This case concerns a two-helix minibinder of 78 residues and the surface it is designed to hold. The target is an actinomycete mismatch-specific DNA-glycosylase, a repair enzyme that removes mispaired bases from DNA; the sequence shown may be only one domain of it.

Target sequence: MKDILAPELDVLFCGINPGLTSAAVGLPFATRGSRWWPALHRSGFTPRVLTPAEADQLPTWGLGLTTMVRRPTARAAELTRAELLAGAAELTERVRIWRPRWLAILGVTAFRAGYERPDATVGLQDLRIGETRLWVLPNPSGLNAHYPPQRLAEEFVRLRHAADLPDRSRTT

Starting binder sequence: MSEEEKTALRAFKLAILLKGAEQFLEWFEMELRKIKEELRRSGGAKLPETMRKFRRLLRKHDKFMGVLPEKLEEIENI

Predicted structure:
Amino acid sequence: MKDILAPELDVLFCGINPGLTSAAVGLPFATRGSRWWPALHRSGFTPRVLTPAEADQLPTWGLGLTTMVRRPTARAAELTRAELLAGAAELTERVRIWRPRWLAILGVTAFRAGYERPDATVGLQDLRIGETRLWVLPNPSGLNAHYPPQRLAEEFVRLRHAADLPDRSRTT
Amino acid sequence: MSEEEKTALRAFKLAILLKGAEQFLEWFEMELRKIKEELRRSGGAKLPETMRKFRRLLRKHDKFMGVLPEKLEEIENI
């Protein structure tokens, strides 16, 4: 799975790991039922709901996409603590090179394990990587019963506001 | 930290730095191709705008290329 990286990103989003469908087709967030692409649009990060094949357009809006762990699984819960720790270390070095304004990690459980913050919750984190600030978002999986589409989008809006980014869902 | 641990950490960080450099070159080439296509498509009708885009790209290139030797030096000093 290909990272979507550029210099001077406003927000680098970080998924936990590829789902099996996404890995099979080589496209991000292609797993059936993922709420990721609609959430980006509903929250105003993108002007429309992108398809997975359009992921390379994200830097047009100052956005990037990477993943913490490269190994595909059916569910993120299959990842070991050791994999999450190693993945977080790699992500940290990636962020030190690319220096986005924000790093947004898409899952509380993986963040807690990878960054050893067992009490972390959704939202702004008291942690930086160089100048990069950290935000944790709910996992956008359609299987996440705690964050149906509207509630998920609301959390994404909070990040967009913190990053001082315009609502692009209303662009002509 | 033992010398063996330092070597492993250096190798780990260097591998990620090399991958980042590779990814940056891919990004730069793609952006350059977009500017070339814009010039071709417009026939020079928007030349000042096209040149400003290229200057911005060069500025981003120079800034990122400064990061690479900085990070390499940090690795060497572990």

The binder lays both helices against a compact site. On the target's side, one helix supplies A89, E90, E93, R96, I97 and W98, and nearby loops supply D3, A6, P7, E8 and R99. The site is therefore mixed: a greasy patch around I97 and W98, acidic residues on one flank, and basic ones on the other.

The binder's first helix brings F12 against A89 and E90, K13 into a salt bridge with E93, I16 against E90 and E93, and L17 against I97. Further along, Q23 hydrogen-bonds to D3, F24 covers P7 and W98, and W27 covers A6 and P7. From the second helix, F64 meets I97 and W98, V67 meets I97 and R99, K63 pairs with E8, and E70 pairs with R99. K60 lies against E8, and K71 rests on R96 with its positive charge close to R99.

Both the structures and the verdicts below are computer predictions at the interface, not laboratory measurements. Each round is compared with the working design, meaning the best version so far.

### Round 1: K60→W and F64→L

Both mutations fall on the binder's second helix. K60 lies against the target's E8, while F64 covers I97 and W98.

The double variant is predicted to show far weaker binding than the working design, which stays unchanged. The model settles on no credible placement, so there are no new contacts to read. Leucine offers I97 and W98 less surface than phenylalanine and no aromatic ring, which may contribute, but the two mutations cannot be separated.

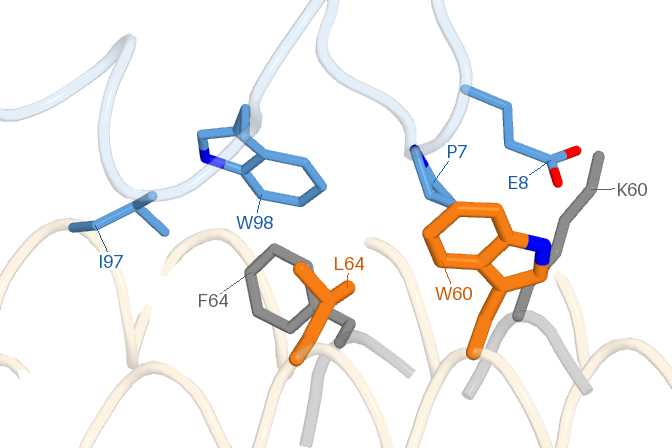
K60→W and F64→L beside the target's P7, E8, I97 and W98, with old side chains in gray, new ones in orange and target residues in blue. Each close-up shows one of several predicted models, with close polar atoms joined by dashes; only those that persist from model to model count as bonds in the text.

### Round 2: F12→Y and W27→I

These positions sit towards opposite ends of the first helix's contact face. F12 packs against the target's A89 and E90; W27 covers A6 and P7.

The variant is thought to leave this binder far less able to bind the target, and neither mutation is kept. Again the model finds no reliable pose. Isoleucine lacks tryptophan's broad aromatic surface, a plausible weakness beside A6 and P7, though the tyrosine may share the blame.

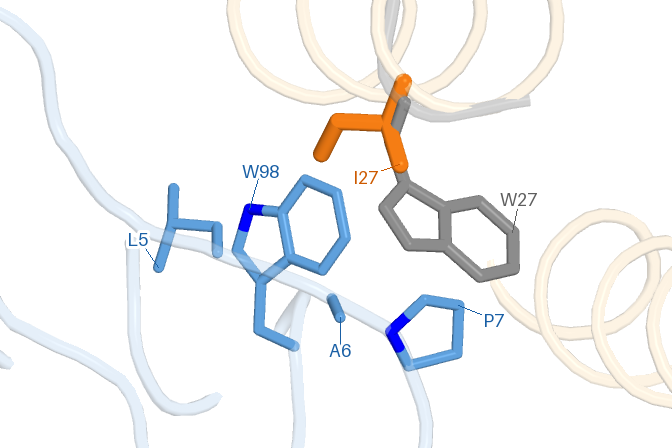
W27→I near the target's L5, A6, P7 and W98.

### Round 3: K34→R and K36→A

Both lysines lie far along the first helix, and neither makes a steady contact with the target.

Here the pair K34→R and K36→A is examined, and predicted binding is enhanced by it. Both mutations enter the working design. R34 now just reaches the target's D56, while A36 still touches nothing. Opposite charges at R34 and D56 may help a little, but so slight a contact hardly accounts for the whole gain.

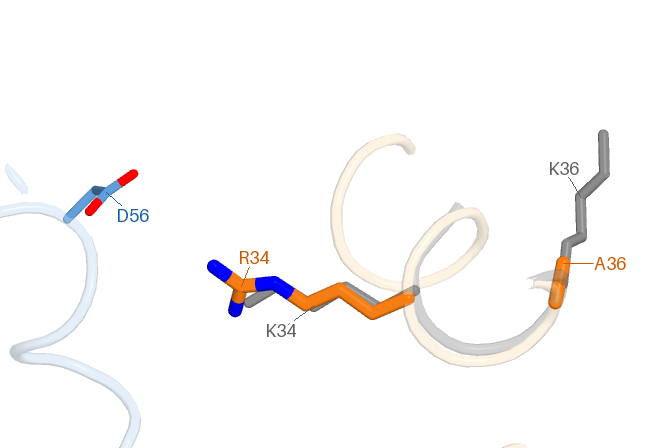
K34→R and K36→A, with the target's D56.

### Round 4: K13→R and V67→R

K13 forms a salt bridge with the target's E93, with R96 nearby. On the second helix, V67 packs against I97 and R99.

The predicted outcome for the pair, with the working design as the point of comparison, is a wash, and the mutations are not carried forward. R13 repeats the contacts of K13. The side chain of R67 hydrogen-bonds to the backbone of I97 but brings a positive charge close to R99, and the E70 salt bridge with R99 and K71's packing on R96 disappear. The new bond may roughly offset these costs.

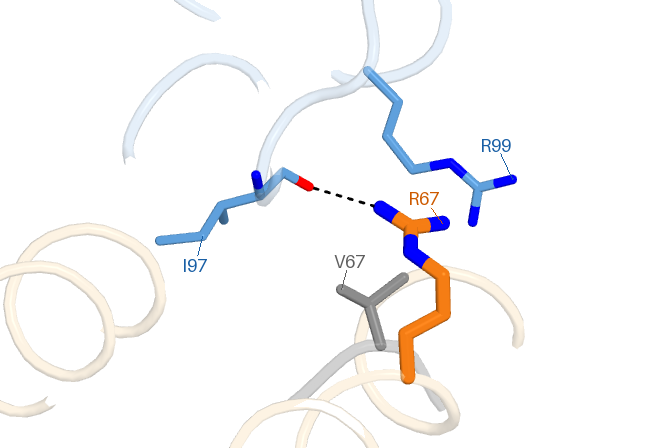
V67→R beside the target's I97 and R99.

### Round 5: F12→M and W27→I

F12 still covers the target's A89 and E90, and W27 still covers A6 and P7. This time methionine replaces the first and isoleucine the second.

The variant is predicted to show far weaker binding than the working design, which is retained. M12 shifts to E90 and E93, I27 leaves the loop for W98, and Q23 loses its hydrogen bond to D3. Replacing two aromatic side chains with aliphatic ones probably gives up useful surface, although their separate shares are unknown.

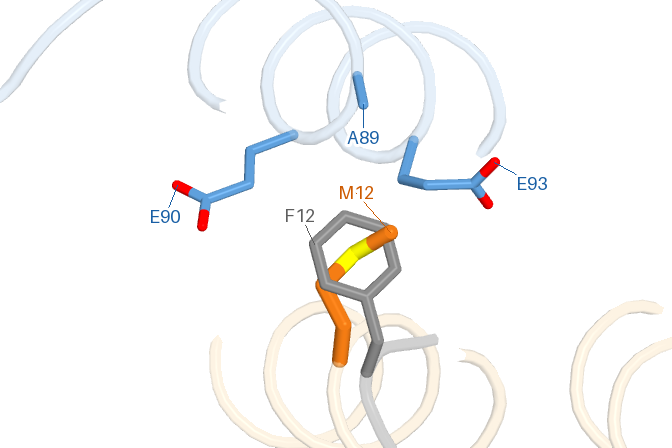
F12→M near the target's A89, E90 and E93.

### Round 6: G20→Y and W27→I

G20, midway along the first helix, only grazes the target's W98. W27 again starts from its place over A6 and P7.

The variant is thought to leave this binder far less able to bind the target, so both original residues remain. No trustworthy pose emerges. A large tyrosine may be too big for a spot that glycine fills beside W98, but the isoleucine at position 27 could be equally responsible.

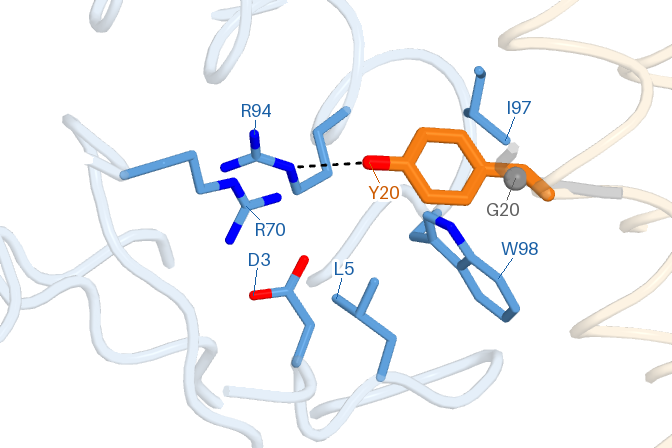
G20→Y with the target's D3, L5, R70, R94, I97 and W98 around it.

### Round 7: K63→R and K71→Q

Both mutations are on the second helix. In the working design, K63 makes only a glancing contact with the target's E8. K71 packs against R96, its positive charge close to both R96 and R99.

Here the two mutations are examined together, and predicted binding is enhanced by them. Both are carried forward. R63 forms a salt bridge with E8, Q71 keeps light contact with R96, I97 and R99, and F64 now also reaches P7; E74 loses its salt bridge with R96. Removing a positive charge from beside two arginines probably eases repulsion, though R63 may matter as much.

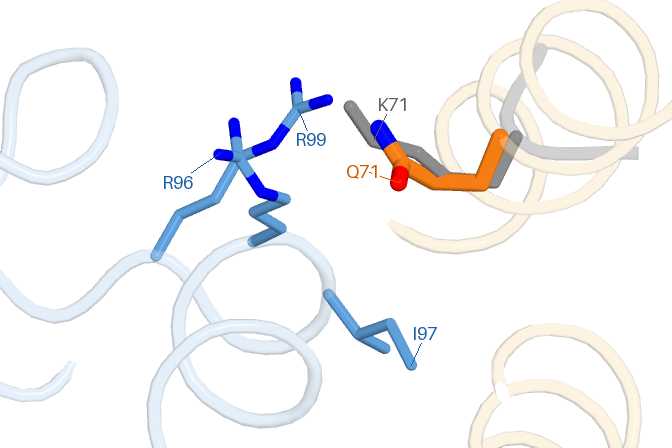
K71→Q beside the target's R96, I97 and R99.

### Round 8: I16→Y and V67→S

I16 packs against the target's E90 and E93 from the first helix, and V67 against I97 and R99 from the second.

The predicted outcome for this pair, with the working design as the point of comparison, is a loss, and neither mutation is adopted. Y16 keeps the contacts with E90 and E93, but S67 merely brushes R99. K60 gains P7, while L17 loses I97 and Q23 loses both D3 and W98. Serine is smaller and more polar than valine, so it probably covers I97 less well.

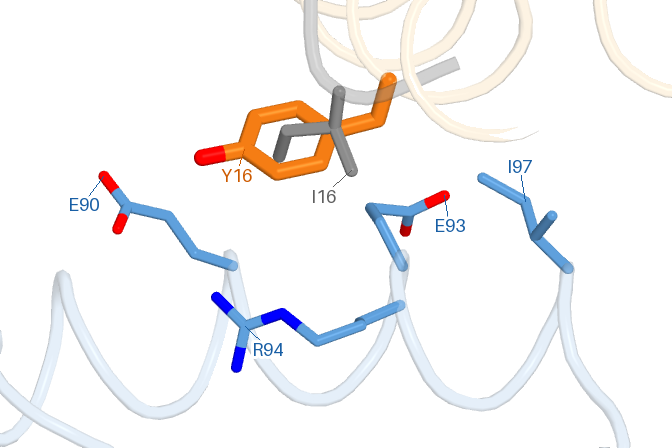
I16→Y near the target's E90, E93, R94 and I97.

### Round 9: K13→R and E29→D

K13 holds its salt bridge with the target's E93, close to R96. E29, further along the same helix, has no steady contact with the target.

The variant is predicted to show weaker binding than the working design, which stays as it is. Yet R13 reproduces every contact of K13, and D29 touches the target no more than E29 did. The contacts leave this result unexplained.

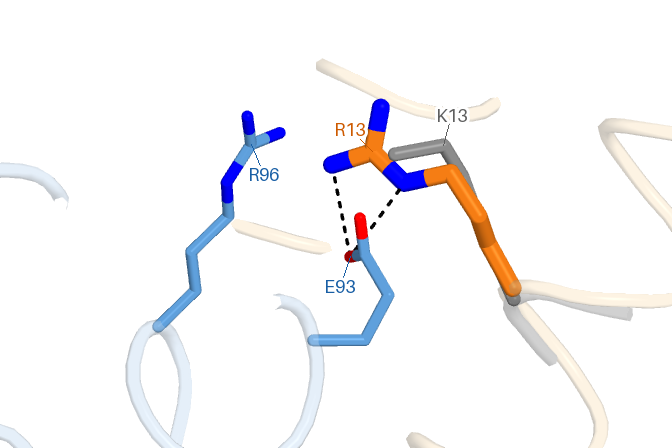
K13→R facing the target's E93 and R96.

### Round 10: G20→S and L39→F

G20 still only grazes the target's W98. L39, near the far end of the first helix, makes no steady contact.

The variant is thought to leave this binder just as able to bind the target, and the working design keeps G20 and L39. S20 does pack against I97 and W98 and hydrogen-bonds to W98, while F39 remains without a contact. Serine is small enough to add these touches without much bulk, but in this pairing they bring no predicted advantage.

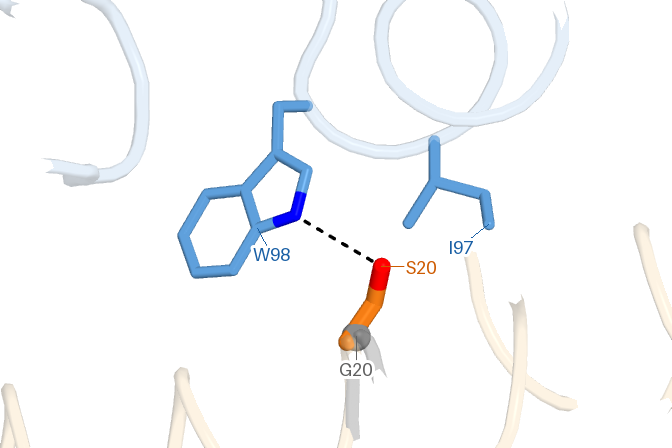
G20→S beside the target's I97 and W98.

### Round 11: I16→L and Q23→Y

I16 packs against the target's E90 and E93. Q23, a little further along the first helix, hydrogen-bonds to D3 and rests against W98.

Here the pair is examined, and predicted binding is diminished by it; I16 and Q23 stay. L16 keeps both glutamates. The side chain of Y23 hydrogen-bonds to the backbone of D3 and L5 and packs against L5 and W98. K60 gains contact with P7 as F64 loses it. On paper the contacts look at least as rich as before, so they don't explain the loss.

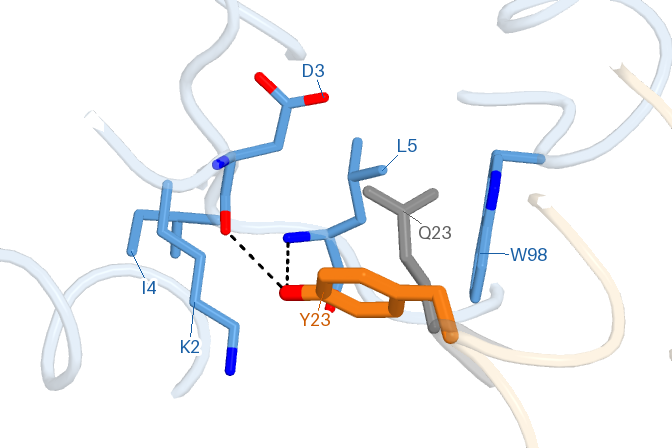
Q23→Y among the target's K2, D3, I4, L5 and W98.

### Round 12: W27→F and E70→M

W27 covers the target's A6 and P7. On the second helix, E70 holds a salt bridge with R99.

The predicted outcome for the pair, with the working design as the point of comparison, is a loss, and both original residues are retained. F27 still packs against A6 and P7, but M70 has only a faint contact with R99. Contact with P7 also passes from F64 to K60. Uncharged methionine cannot replace the salt bridge, a likely part of the cost, though the smaller ring at position 27 may add to it.

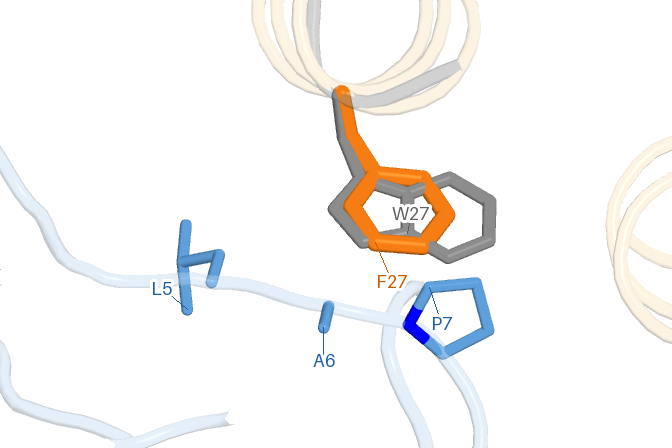
W27→F near the target's L5, A6 and P7.

### Round 13: G20→S and P69→A

G20 grazes the target's W98, and P69 on the second helix has no steady contact.

The variant is predicted to show stronger binding than the working design, and both mutations are carried forward. S20 packs against I97 and W98 and hydrogen-bonds to W98; A69 still touches nothing. K60 gains P7 while F64 gives it up. The small polar serine may help, but it made the same contacts in round 10 without a gain, so the contacts alone do not show where the improvement comes from.

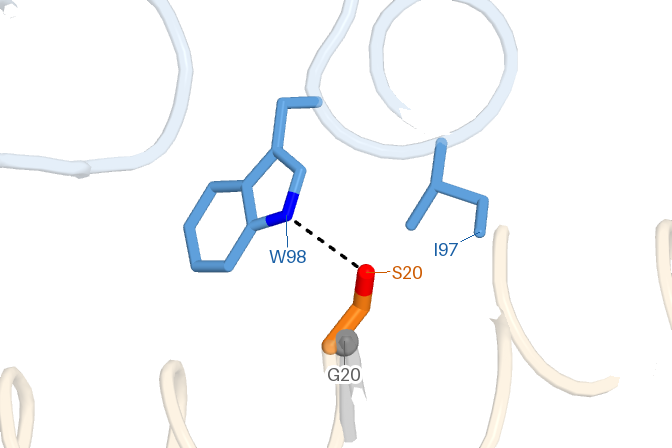
G20→S beside the target's I97 and W98, from the pairing with P69→A.

### Round 14: F64→K and Q71→N

F64 covers the target's I97 and W98 from the second helix, and Q71 lightly touches R96, I97 and R99.

The variant is thought to leave this binder less able to bind the target, so F64 and Q71 stay. The side chain of K64 hydrogen-bonds to the backbone of I97 and packs against W98, while N71 settles on I97. A charged lysine is probably a poorer match than an aromatic ring for this greasy patch, though the asparagine's effect is not isolated.

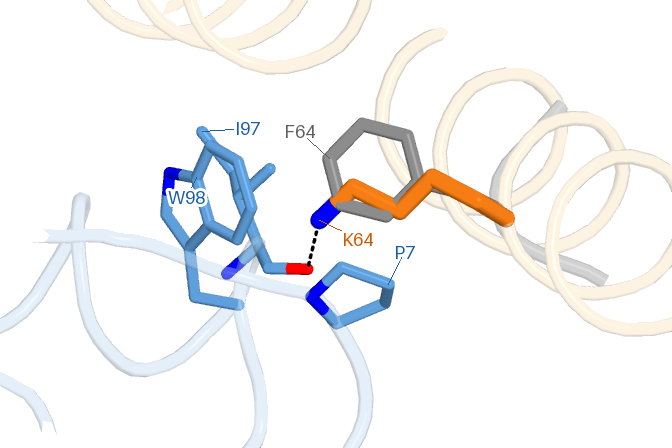
F64→K near the target's P7, I97 and W98.

### Round 15: K13→R and E26→S

K13 keeps its salt bridge with the target's E93, close to R96. E26, on the same helix, barely reaches K2.

Here the pair is examined, and predicted binding is unaffected by it. The working design keeps K13 and E26. R13 makes the same contacts as K13, and S26 makes none. Arginine preserves the positive charge facing E93, and E26 had little contact to lose, which probably accounts for the even result.

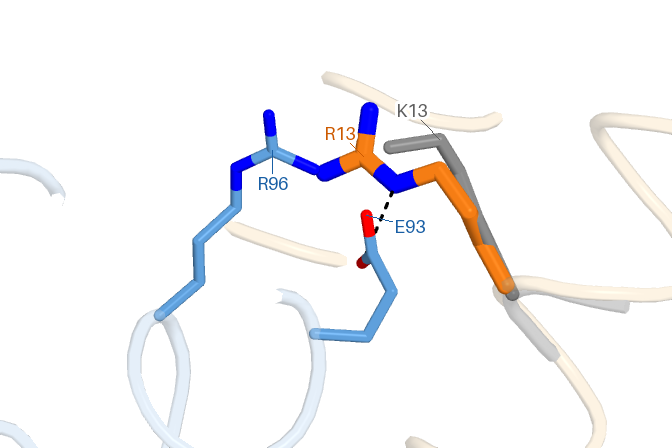
K13→R facing the target's E93 and R96, from the pairing with E26→S.

### Round 16: E70→G and Q71→E

These neighbours lie on the second helix. E70 forms a salt bridge with the target's R99; Q71 lightly touches R96, I97 and R99.

The predicted outcome for the pair, with the working design as the point of comparison, is a wash, and neither mutation is adopted. G70 loses contact, but E71 forms salt bridges with both R96 and R99, with some like-charge proximity to E93. The negative charge has in effect moved one position along, which probably makes up for the loss of E70.

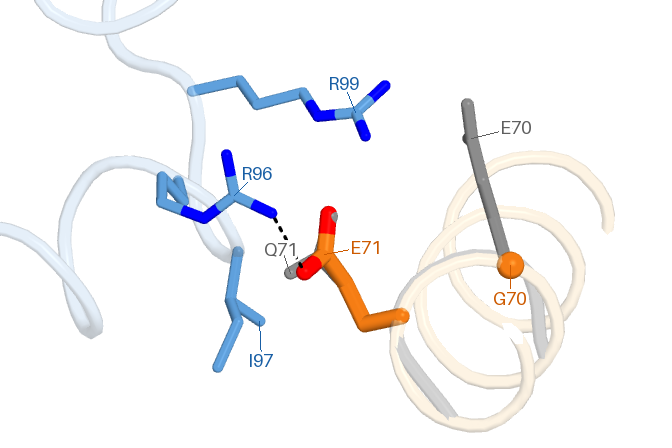
E70→G and Q71→E beside the target's R96, I97 and R99.

### Round 17: S20→L and E74→W

S20 packs against the target's I97 and W98 and hydrogen-bonds to W98. E74, late in the second helix, has no steady contact.

The variant is predicted to show far weaker binding than the working design, and S20 and E74 remain. The model again fails to place the binder convincingly. Leucine is bulkier than serine, and its side chain cannot hydrogen-bond, so it may suit the spot beside W98 poorly; the new tryptophan may be just as much to blame.

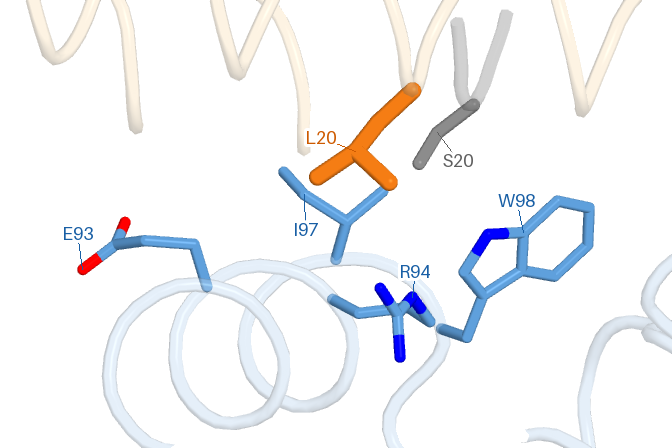
S20→L near the target's E93, R94, I97 and W98.

### Round 18: S20→T and R63→L

S20 holds the same contacts with the target's I97 and W98, and R63 forms a salt bridge with E8.

The variant is thought to leave this binder less able to bind the target, and both mutations are set aside. T20 still packs against I97 and W98 but loses the hydrogen bond to W98. L63 scarcely touches E8, although K60 picks up a salt bridge there, and Q23 loses W98. Uncharged leucine cannot pair with E8, a likely part of the cost.

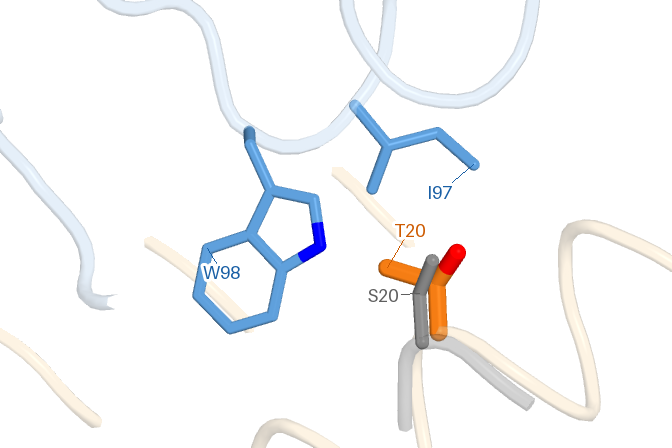
S20→T beside the target's I97 and W98.

### The final design

The best design overall is the one reached in round 13. It differs from the start by K34→R, K36→A, K63→R, K71→Q, G20→S and P69→A, and is predicted to bind far better than the starting binder.

Final binder sequence: MSEEEKTALRAFKLAILLKSAEQFLEWFEMELRRIAEELRRSGGAKLPETMRKFRRLLRKHDRFMGVLAEQLEEIENI

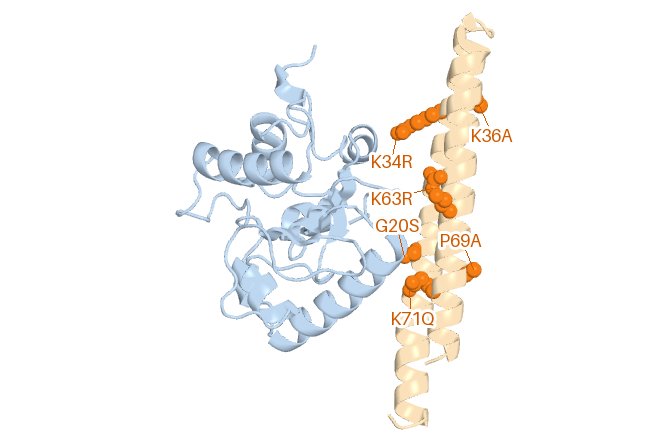
The whole final complex, with the target in pale blue, the binder in pale orange and the changed side chains as orange spheres.

### What this target wants from a binder

The predictions favor aromatic side chains at three binder positions: F12 against A89 and E90, W27 over A6 and P7, and F64 over I97 and W98. Every replacement tried there came with a predicted loss, and W27→I was present in three large ones. Since each had a partner mutation, the size of each residue's own contribution remains open.

Position 20, beside W98, seems to favor something small. Serine appears in one even result and one gain, whereas tyrosine and leucine appear in large losses and threonine in a smaller one, all in company. I16 and Q23 are also best left alone on this evidence, although the contacts do not fully show why. At position 67, valine serves well; arginine was tolerated in its pairing, while serine accompanied a loss.

Charge should complement the target. A positive residue at position 13 suits E93, with lysine and arginine making the same contacts. Arginine at 63 suits E8. Near R96 and R99, the predictions favor a negative charge at position 70 or 71, and replacing lysine at 71 was part of a gain.

What to avoid, then, is bulk at position 20, loss of aromatic surface at 12, 27 and 64, and uncharged replacements where a salt bridge has no substitute. Positions without contacts deserve care too: changes there accompanied both gains and a loss that the interface does not explain.